A tyrosine in a loop is the landmark of this site on a bacterial DUF2695 domain-containing protein, set among helices that mix hydrophobic and charged side chains. The binder is a nanobody. None of these designs has been made or assayed, so structures and binding effects alike are predictions.

Target: MPSKEEKKRRQTIRKAIVKKQRAQELAQVPISGSDLKDLFAFVDKKLESAGCDHTMRHTLAFLEQRNLAKERIIAWLAEHDGYCDCEVIANVEEHWIEITGDQNA

Starting nanobody: QVQLVESGGGLVQPGGSLRLSCAASGFTSNLASMYWVRQAPGKGPEWLSHMIVFLGATKYTDSVKGRFTISRDNAKNTLYLQMNSLKPDDTAVYYCVALDFDDPDVLYWGQGTQVTVSS

This is the structural model for those sequences.
């Protein structure tokens, strides 16, 4: 059975690996955290008022308004299963919370 | 502006196959996404499949996954839906839909093509 010290050392190593992996994933995100947070809020508001039409039209409208790199960002969204506006909220926002943790509240 | 014209619908027996085509014309160089949507009598529209054009990335609803395949010939500006193992429940009008990169408030719809699956 591993000792109490050995269990603590293994947990410290595991935490460092997870932290490094999250930093690498954050470096691959093609949009600033503040713009991404604003994107989620914009799309969520549009979905509340109009529902989802299974397209990414509100996502595109936001990217156009902010003059952001549409192709790079859309590719990243699709990589994380965000093919339409409701998937951006349901899937990509969940991924964002995972790689930034839940302490950003 | 973009015009979409579907073709390839018809009457087919259960278990059969059809290939639908959607010819796009006009200012097609800036299409972001294309879709296949169907509407059966007395039902709401069902969004079957979509393609992010510049990626070629595709996604399907569960009811058609494994039976239908969306593809595109960029040189011809034509979207396809290959439909295999057709069932009576697939009977519907099938529409092609496109979303523009620069005008996301506008969806372009074709006129639709009828598919009937019956013995």
């Amino acid at each position: 059975m591993p000792s109490k010290e050995e269990k603590k050392r293994r947990q410290t190593i595991r935490k460092a690996i997870v932290k490094k992996q999250r930093a690498q994933e954050l470096a691959q995100v093609p949009i600033s955290g503040s713009d991404l947070k604003d994107l989620f809020a914009f799309v969520d508001k549009k979905l509340e008022s109009a529902g989802c039409d299974h397209t990414m039209r509100h996502t595109l409208a936001f990217l156009e308004q902010r003059n952001l790199a549409k192709e790079r960002i859309i590719a990243w969204l699709a990589e994380h299963d965000g093919y339409c506006d409701c998937e951006v909220i349901a899937n990509v926002e969940e991924h964002w919370i995972e790689i930034t943790g839940d302490q950003n509240a | 502006q973009v015009q979409l014209v579907e073709s390839g619908g018809g009457l087919v027996q259960p278990g059969g196959s059809l290939r639908l085509s959607c010819a796009a014309s006009g200012f097609t160089s800036n299409l972001a996404s294309m879709y296949w949507v169907r509407q059966a009598p007395g039902k709401g529209p069902e969004w079957l499949s979509h393609m992010i054009v510049f990626l070629g990335a595709t996604k399907y609803t569960d009811s058609v996954k494994g039976r239908f395949t969306i593809s595109r010939d960029n040189a011809k500006n034509t979207l396809y839906l290959q439909m295999n193992s057709l069932k009576p429940d697939d009977t519907a009008v099938y529409y092609c839909v496109a979303l523009d990169f620069d005008d996301p408030d506008v969806l372009y719809w074709g006129q639709g093509t009828q598919v009937t699956v019956s013995s």

Numbering runs sequentially along each chain, without an antibody scheme. That tyrosine is target Tyr83, and the nanobody's CDR2 gathers His50, Ile52, Ala57 and Lys59 around it. CDR3 lies across target Arg57, Leu60 and Lys70, while binder Tyr35 and framework Trp47 meet the target loop at Thr55. This is our first working design.

The call for I52S+K59F+D102Y is that predicted binding is sharply down. Binder Ile52 had rested against target Met56, Ile74 and Tyr83, while Lys59 formed salt bridges to target Asp81 and Glu87, and Asp102 to target Lys70. The mutant has no reliable docked position. Losing hydrophobic bulk and charge pairing together could explain that, but we cannot apportion the blame.

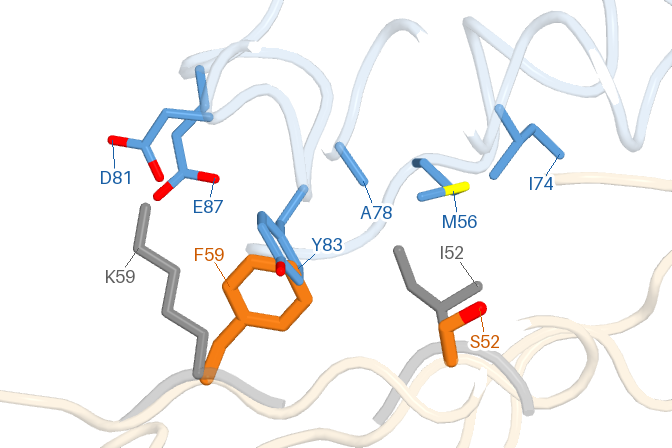
K59F and I52S laid onto the earlier pose near target Ile74, Asp81, Tyr83 and Glu87, with old side chains gray, new ones orange and target residues blue. These views use one predicted model apiece and draw its polar contacts as dashes; the text goes by what most predictions agree on, which may be fewer bonds.

L55G+L99S+D102S leaves the modelled hold on the target about as it was. The binder gives up contact with target Ala75, most of the packing at position 99, and the salt bridge to target Lys70. Relief of the repulsion between Asp102 and target Glu64 may compensate, as may new contacts such as a backbone hydrogen bond from binder Thr58 to target Tyr83. The working design stays.

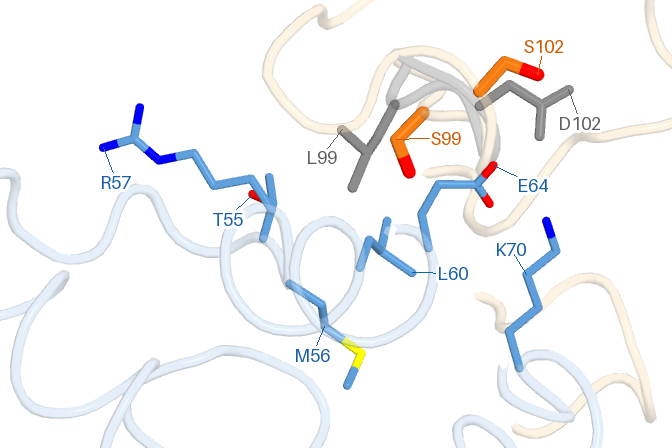
L99S and D102S with target Met56, Arg57, Leu60, Glu64 and Lys70.

When L31F+L99Q+D105G is applied, binding is predicted to strengthen, and this becomes the working design. The contacts do not explain why. Position 31 in CDR1 has no lasting contact before or after, Gln99 only grazes the surface that leucine covered, and Gly105 loses the backbone hydrogen bond to target Arg57.

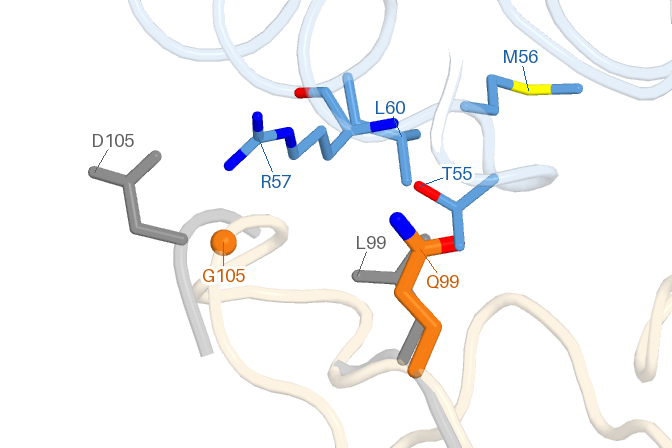
L99Q and D105G with target Thr55, Met56, Arg57 and Leu60.

For the Y35F+A57I+G105Q mutant, computed binding deteriorates badly. These binder positions had touched target Thr55, Tyr83 and, faintly, Arg57, respectively, and now no convincing complex forms. The missing hydroxyl might matter, or the branched isoleucine might crowd target Tyr83; neither is tested alone.

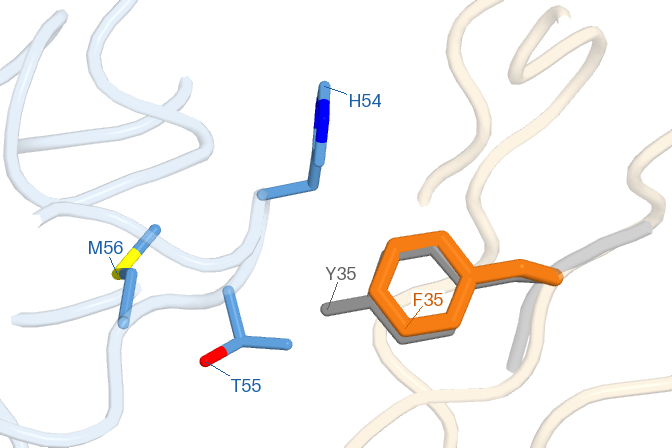
Y35F with target His54, Thr55 and Met56.

The expected effect of F54Y+F101I+L107I on affinity is severely detrimental. Binder Phe54 had lain against target Glu71 and Ile74, Phe101 against target Lys70, and Leu107 against target Thr55. The substitutions look mild, yet the nanobody can no longer be placed with confidence, which suggests that exact shape or polarity matters somewhere among them.

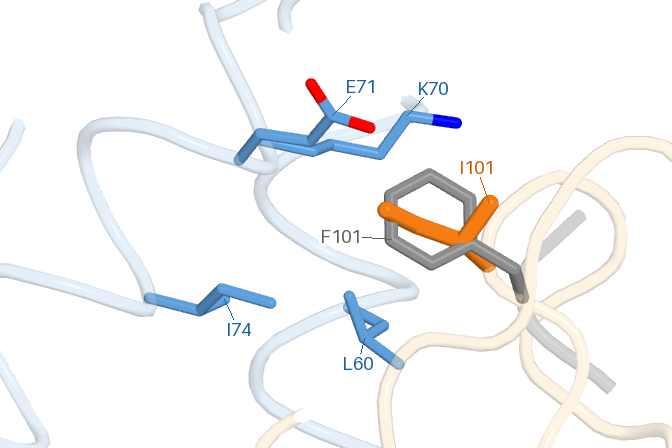
F101I with target Leu60, Lys70, Glu71 and Ile74.

For Y35W+F54Y+D102S, the prediction is that binding is far down. Again there is no dependable arrangement to inspect. Binder Asp102 was by now only brushing target Lys70, so suspicion falls on the enlarged aromatics, Trp35 by target Thr55 and Tyr54 by target Glu71 and Ile74.

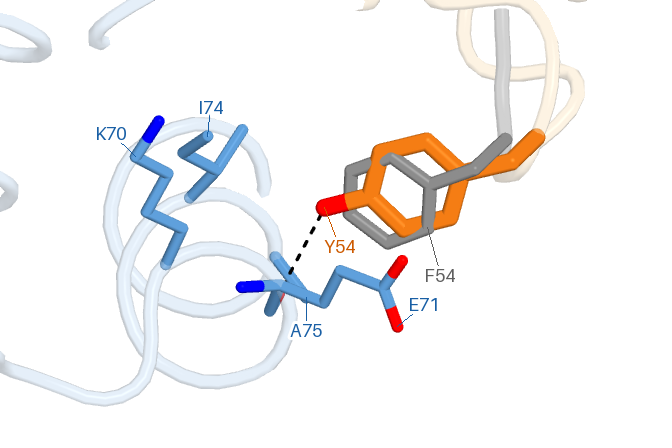
F54Y with target Lys70, Glu71, Ile74 and Ala75.

F54Y alone leaves the predicted hold much looser than the working design's. One added hydroxyl is enough to lose a well-defined complex, and could account for both preceding results. My inference is that the ring fits against target Glu71 and Ile74 in a way that leaves a hydroxyl without room or a hydrogen-bonding partner.

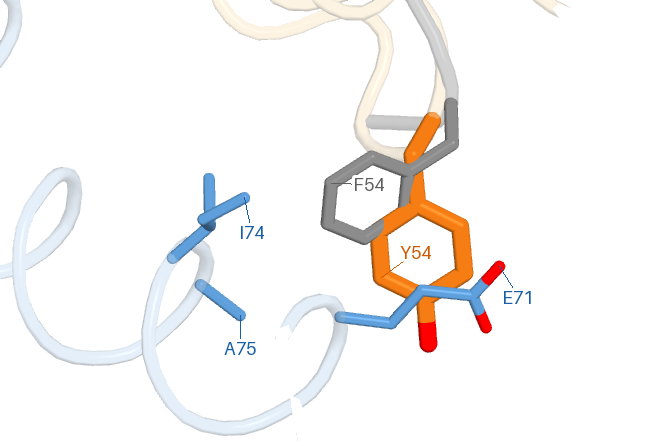
F54Y with target Glu71, Ile74 and Ala75.

With the reversion Q99L, binding is expected to strengthen, and the mutation is kept. Where glutamine skimmed the surface, leucine settles against target Met56, Arg57 and Leu60, and binder Trp47 and Ile52 regain target Thr55 and Met56. A nonpolar side chain plausibly suits this patch, including the arginine's aliphatic stem. The earlier gain therefore seems to belong to L31F, D105G or both.

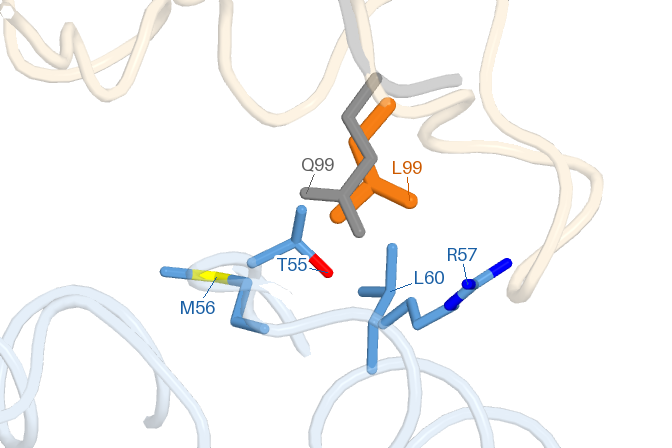
Q99L with target Thr55, Met56, Arg57 and Leu60.

In the F54R+K59W+P104F mutant, modelled binding deteriorates greatly. A charge replaces the ring beside target Ile74, the lysine that paired with target Asp81 and Glu87 disappears, and a large aromatic replaces the proline against target Leu60, Ala61 and Glu64. Any of these could be why no clear binding mode emerges.

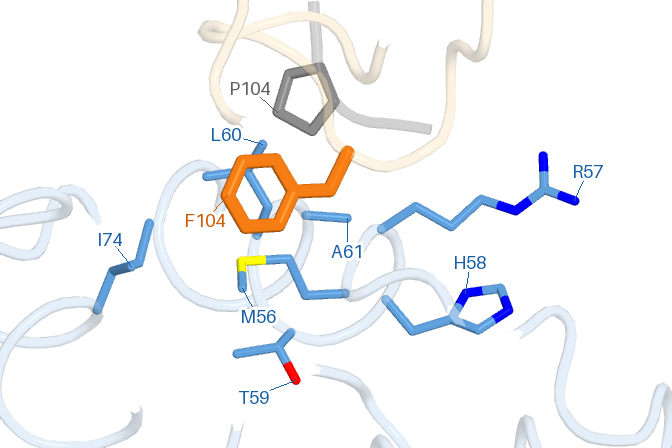
P104F laid onto the earlier pose, with target residues including Arg57, Leu60 and Ala61.

The predicted effect of H50L+F101W+G105Y on affinity is beneficial, and all three mutations enter the working design. Leu50 takes over the histidine's contact with target Tyr83. Trp101 keeps the backbone hydrogen bond to target Lys70 and the packing against Lys70 and Glu71, and its larger ring also reaches Ile74. Tyr105 leans on target Ala61, replacing a backbone hydrogen bond that glycine had by then formed to target Arg57. Broader nonpolar coverage is a reasonable explanation, though no single mutation can claim it.

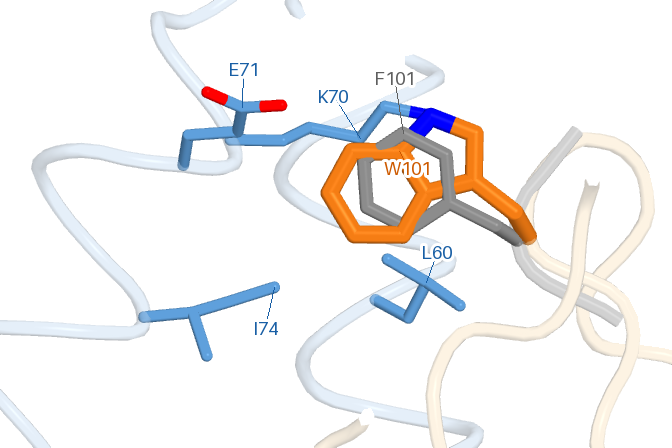
F101W with target Leu60, Lys70, Glu71 and Ile74.

The call for P104A is that computed binding is essentially flat. Alanine touches target Arg57, Leu60 and Ala61 just as proline does, so a compact side chain appears sufficient without the ring's constraint on the backbone. The working design retains proline.

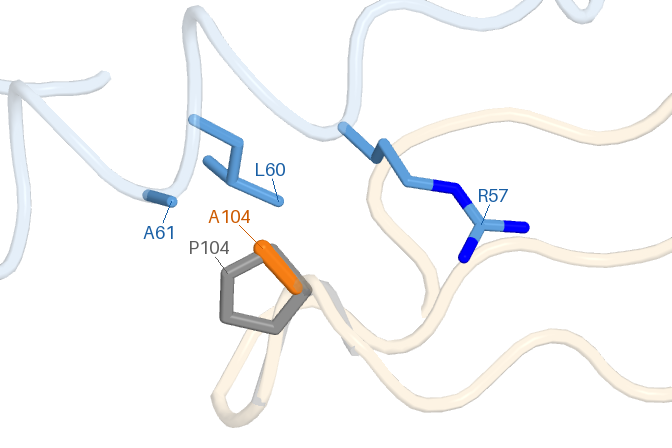
P104A with target Arg57, Leu60 and Ala61.

Y35E+K59W+L107S leaves the expected grip far looser. Binder Tyr35 and Leu107 had both covered target Thr55, and both become smaller and more polar, while tryptophan cannot replace the salt bridges of Lys59. With no trustworthy placement for the mutant, these remain candidate causes.

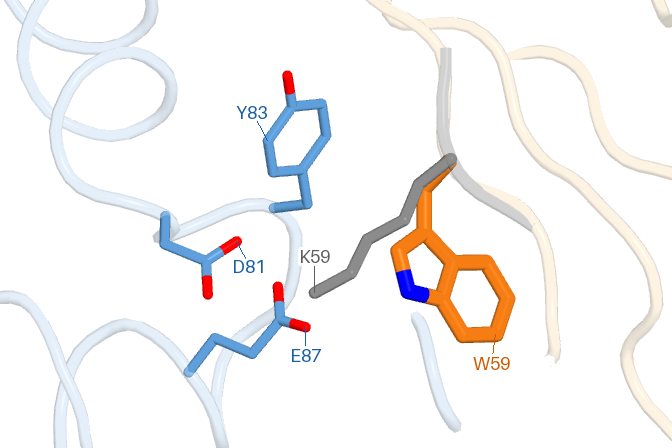
K59W laid onto the earlier pose, with target Asp81, Tyr83 and Glu87.

When Y35G is applied, the association is predicted to weaken. Glycine has no side chain to lay against target Thr55, and binder Ile52 also loses target Ile74. The tyrosine may thus help seat the neighbouring CDR2 as well as supplying its own contact.

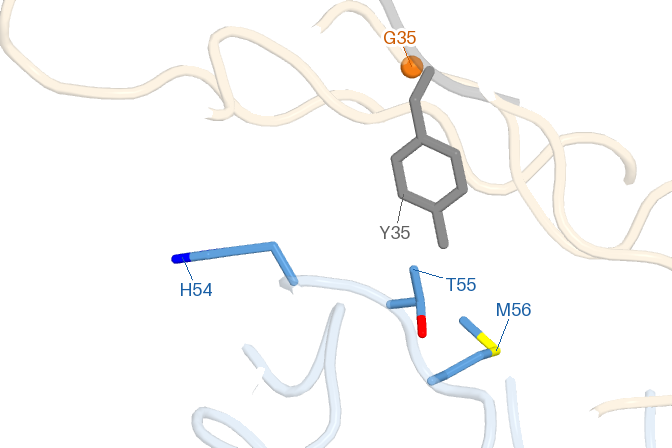
Y35G with target His54, Thr55 and Met56.

For Y35R+L50P+Y105R, predicted binding falls away steeply. Arginines replace the rings that met target Thr55 and Ala61, and no credible complex results. Positive charge near target Arg57 may be unwelcome, and proline could distort the binder strand facing target Tyr83.

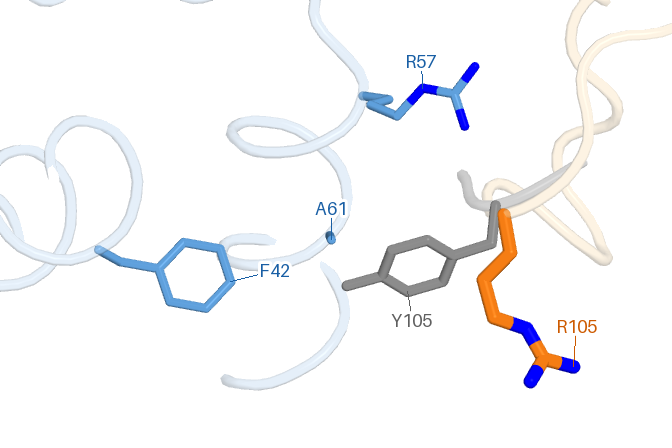
Y105R laid onto the earlier pose, with target Phe42, Arg57 and Ala61.

The computed effect of F54L on affinity is detrimental. Leucine still meets target Glu71, but neither it nor binder Ile52 now reaches target Ile74. Taken with the tyrosine result, this suggests that the position needs both the reach of a ring and a nonpolar tip.

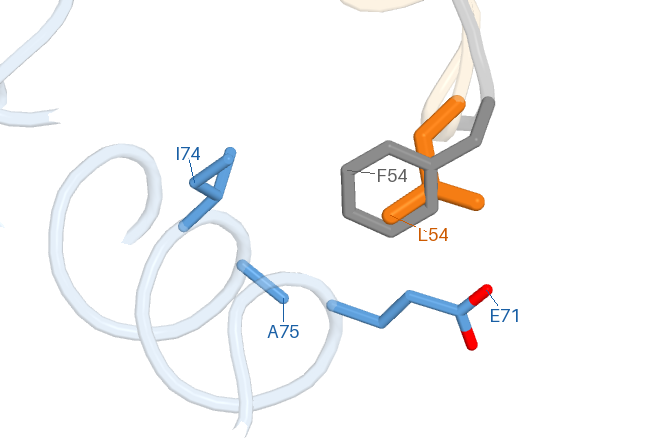
F54L with target Glu71, Ile74 and Ala75.

For L55K+L99I+Y105F, the prediction is that binding is heavily down. Lysine brings charge to where leucine touched target Ala75, isoleucine shifts the branching against target Met56, Arg57 and Leu60, and the ring by target Ala61 loses its hydroxyl. The docking is too uncertain to separate them. Since positions 55 and 99 earlier tolerated glycine and serine alongside D102S, an ill-fitting side chain may cost more there than a small one.

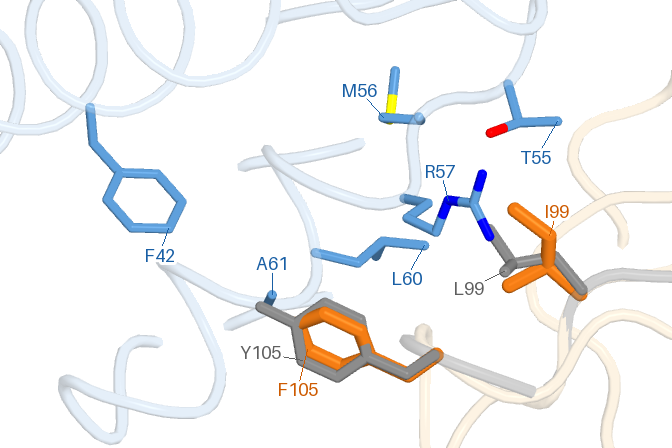
L99I and Y105F with target Met56, Arg57, Leu60 and Ala61.

The best design overall is the starting nanobody with L31F+H50L+F101W+D105Y. It is predicted to bind far better than the start, and its interface is modelled with confidence.

Final nanobody: QVQLVESGGGLVQPGGSLRLSCAASGFTSNFASMYWVRQAPGKGPEWLSLMIVFLGATKYTDSVKGRFTISRDNAKNTLYLQMNSLKPDDTAVYYCVALDWDDPYVLYWGQGTQVTVSS

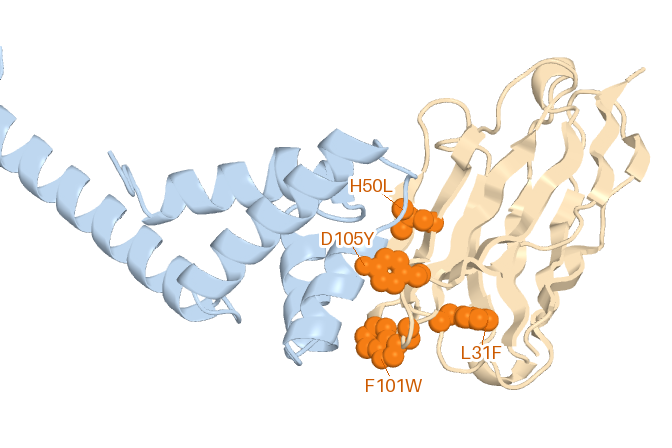
The final complex, target pale blue and binder pale orange, with side chains that differ from the start as orange spheres.

The predictions favor a largely nonpolar binding face with a well-placed positive charge. The firmest evidence, from single mutations, is for binder Phe54 against target Glu71 and Ile74, Tyr35 against target Thr55, and leucine over glutamine at 99 against target Met56, Arg57 and Leu60. Around target Tyr83, the favored design carries aliphatic Leu50, Ile52 and Ala57, with Lys59 pairing with target Asp81 and Glu87. In CDR3 it places Trp101 along target Lys70, Glu71 and Ile74, and Tyr105 on target Ala61. Support for those two groups comes only from combined mutations. Binder position 104 accepts either proline or alanine.

The changes to avoid are adding a hydroxyl to Phe54, trading its ring for leucine, and stripping the side chain from Tyr35. Replacing Lys59 with an aromatic, altering Leu107, or introducing charge at binder positions 35, 54, 55 or 105 also looks unfavorable in the predictions, although each was seen only in company with other mutations.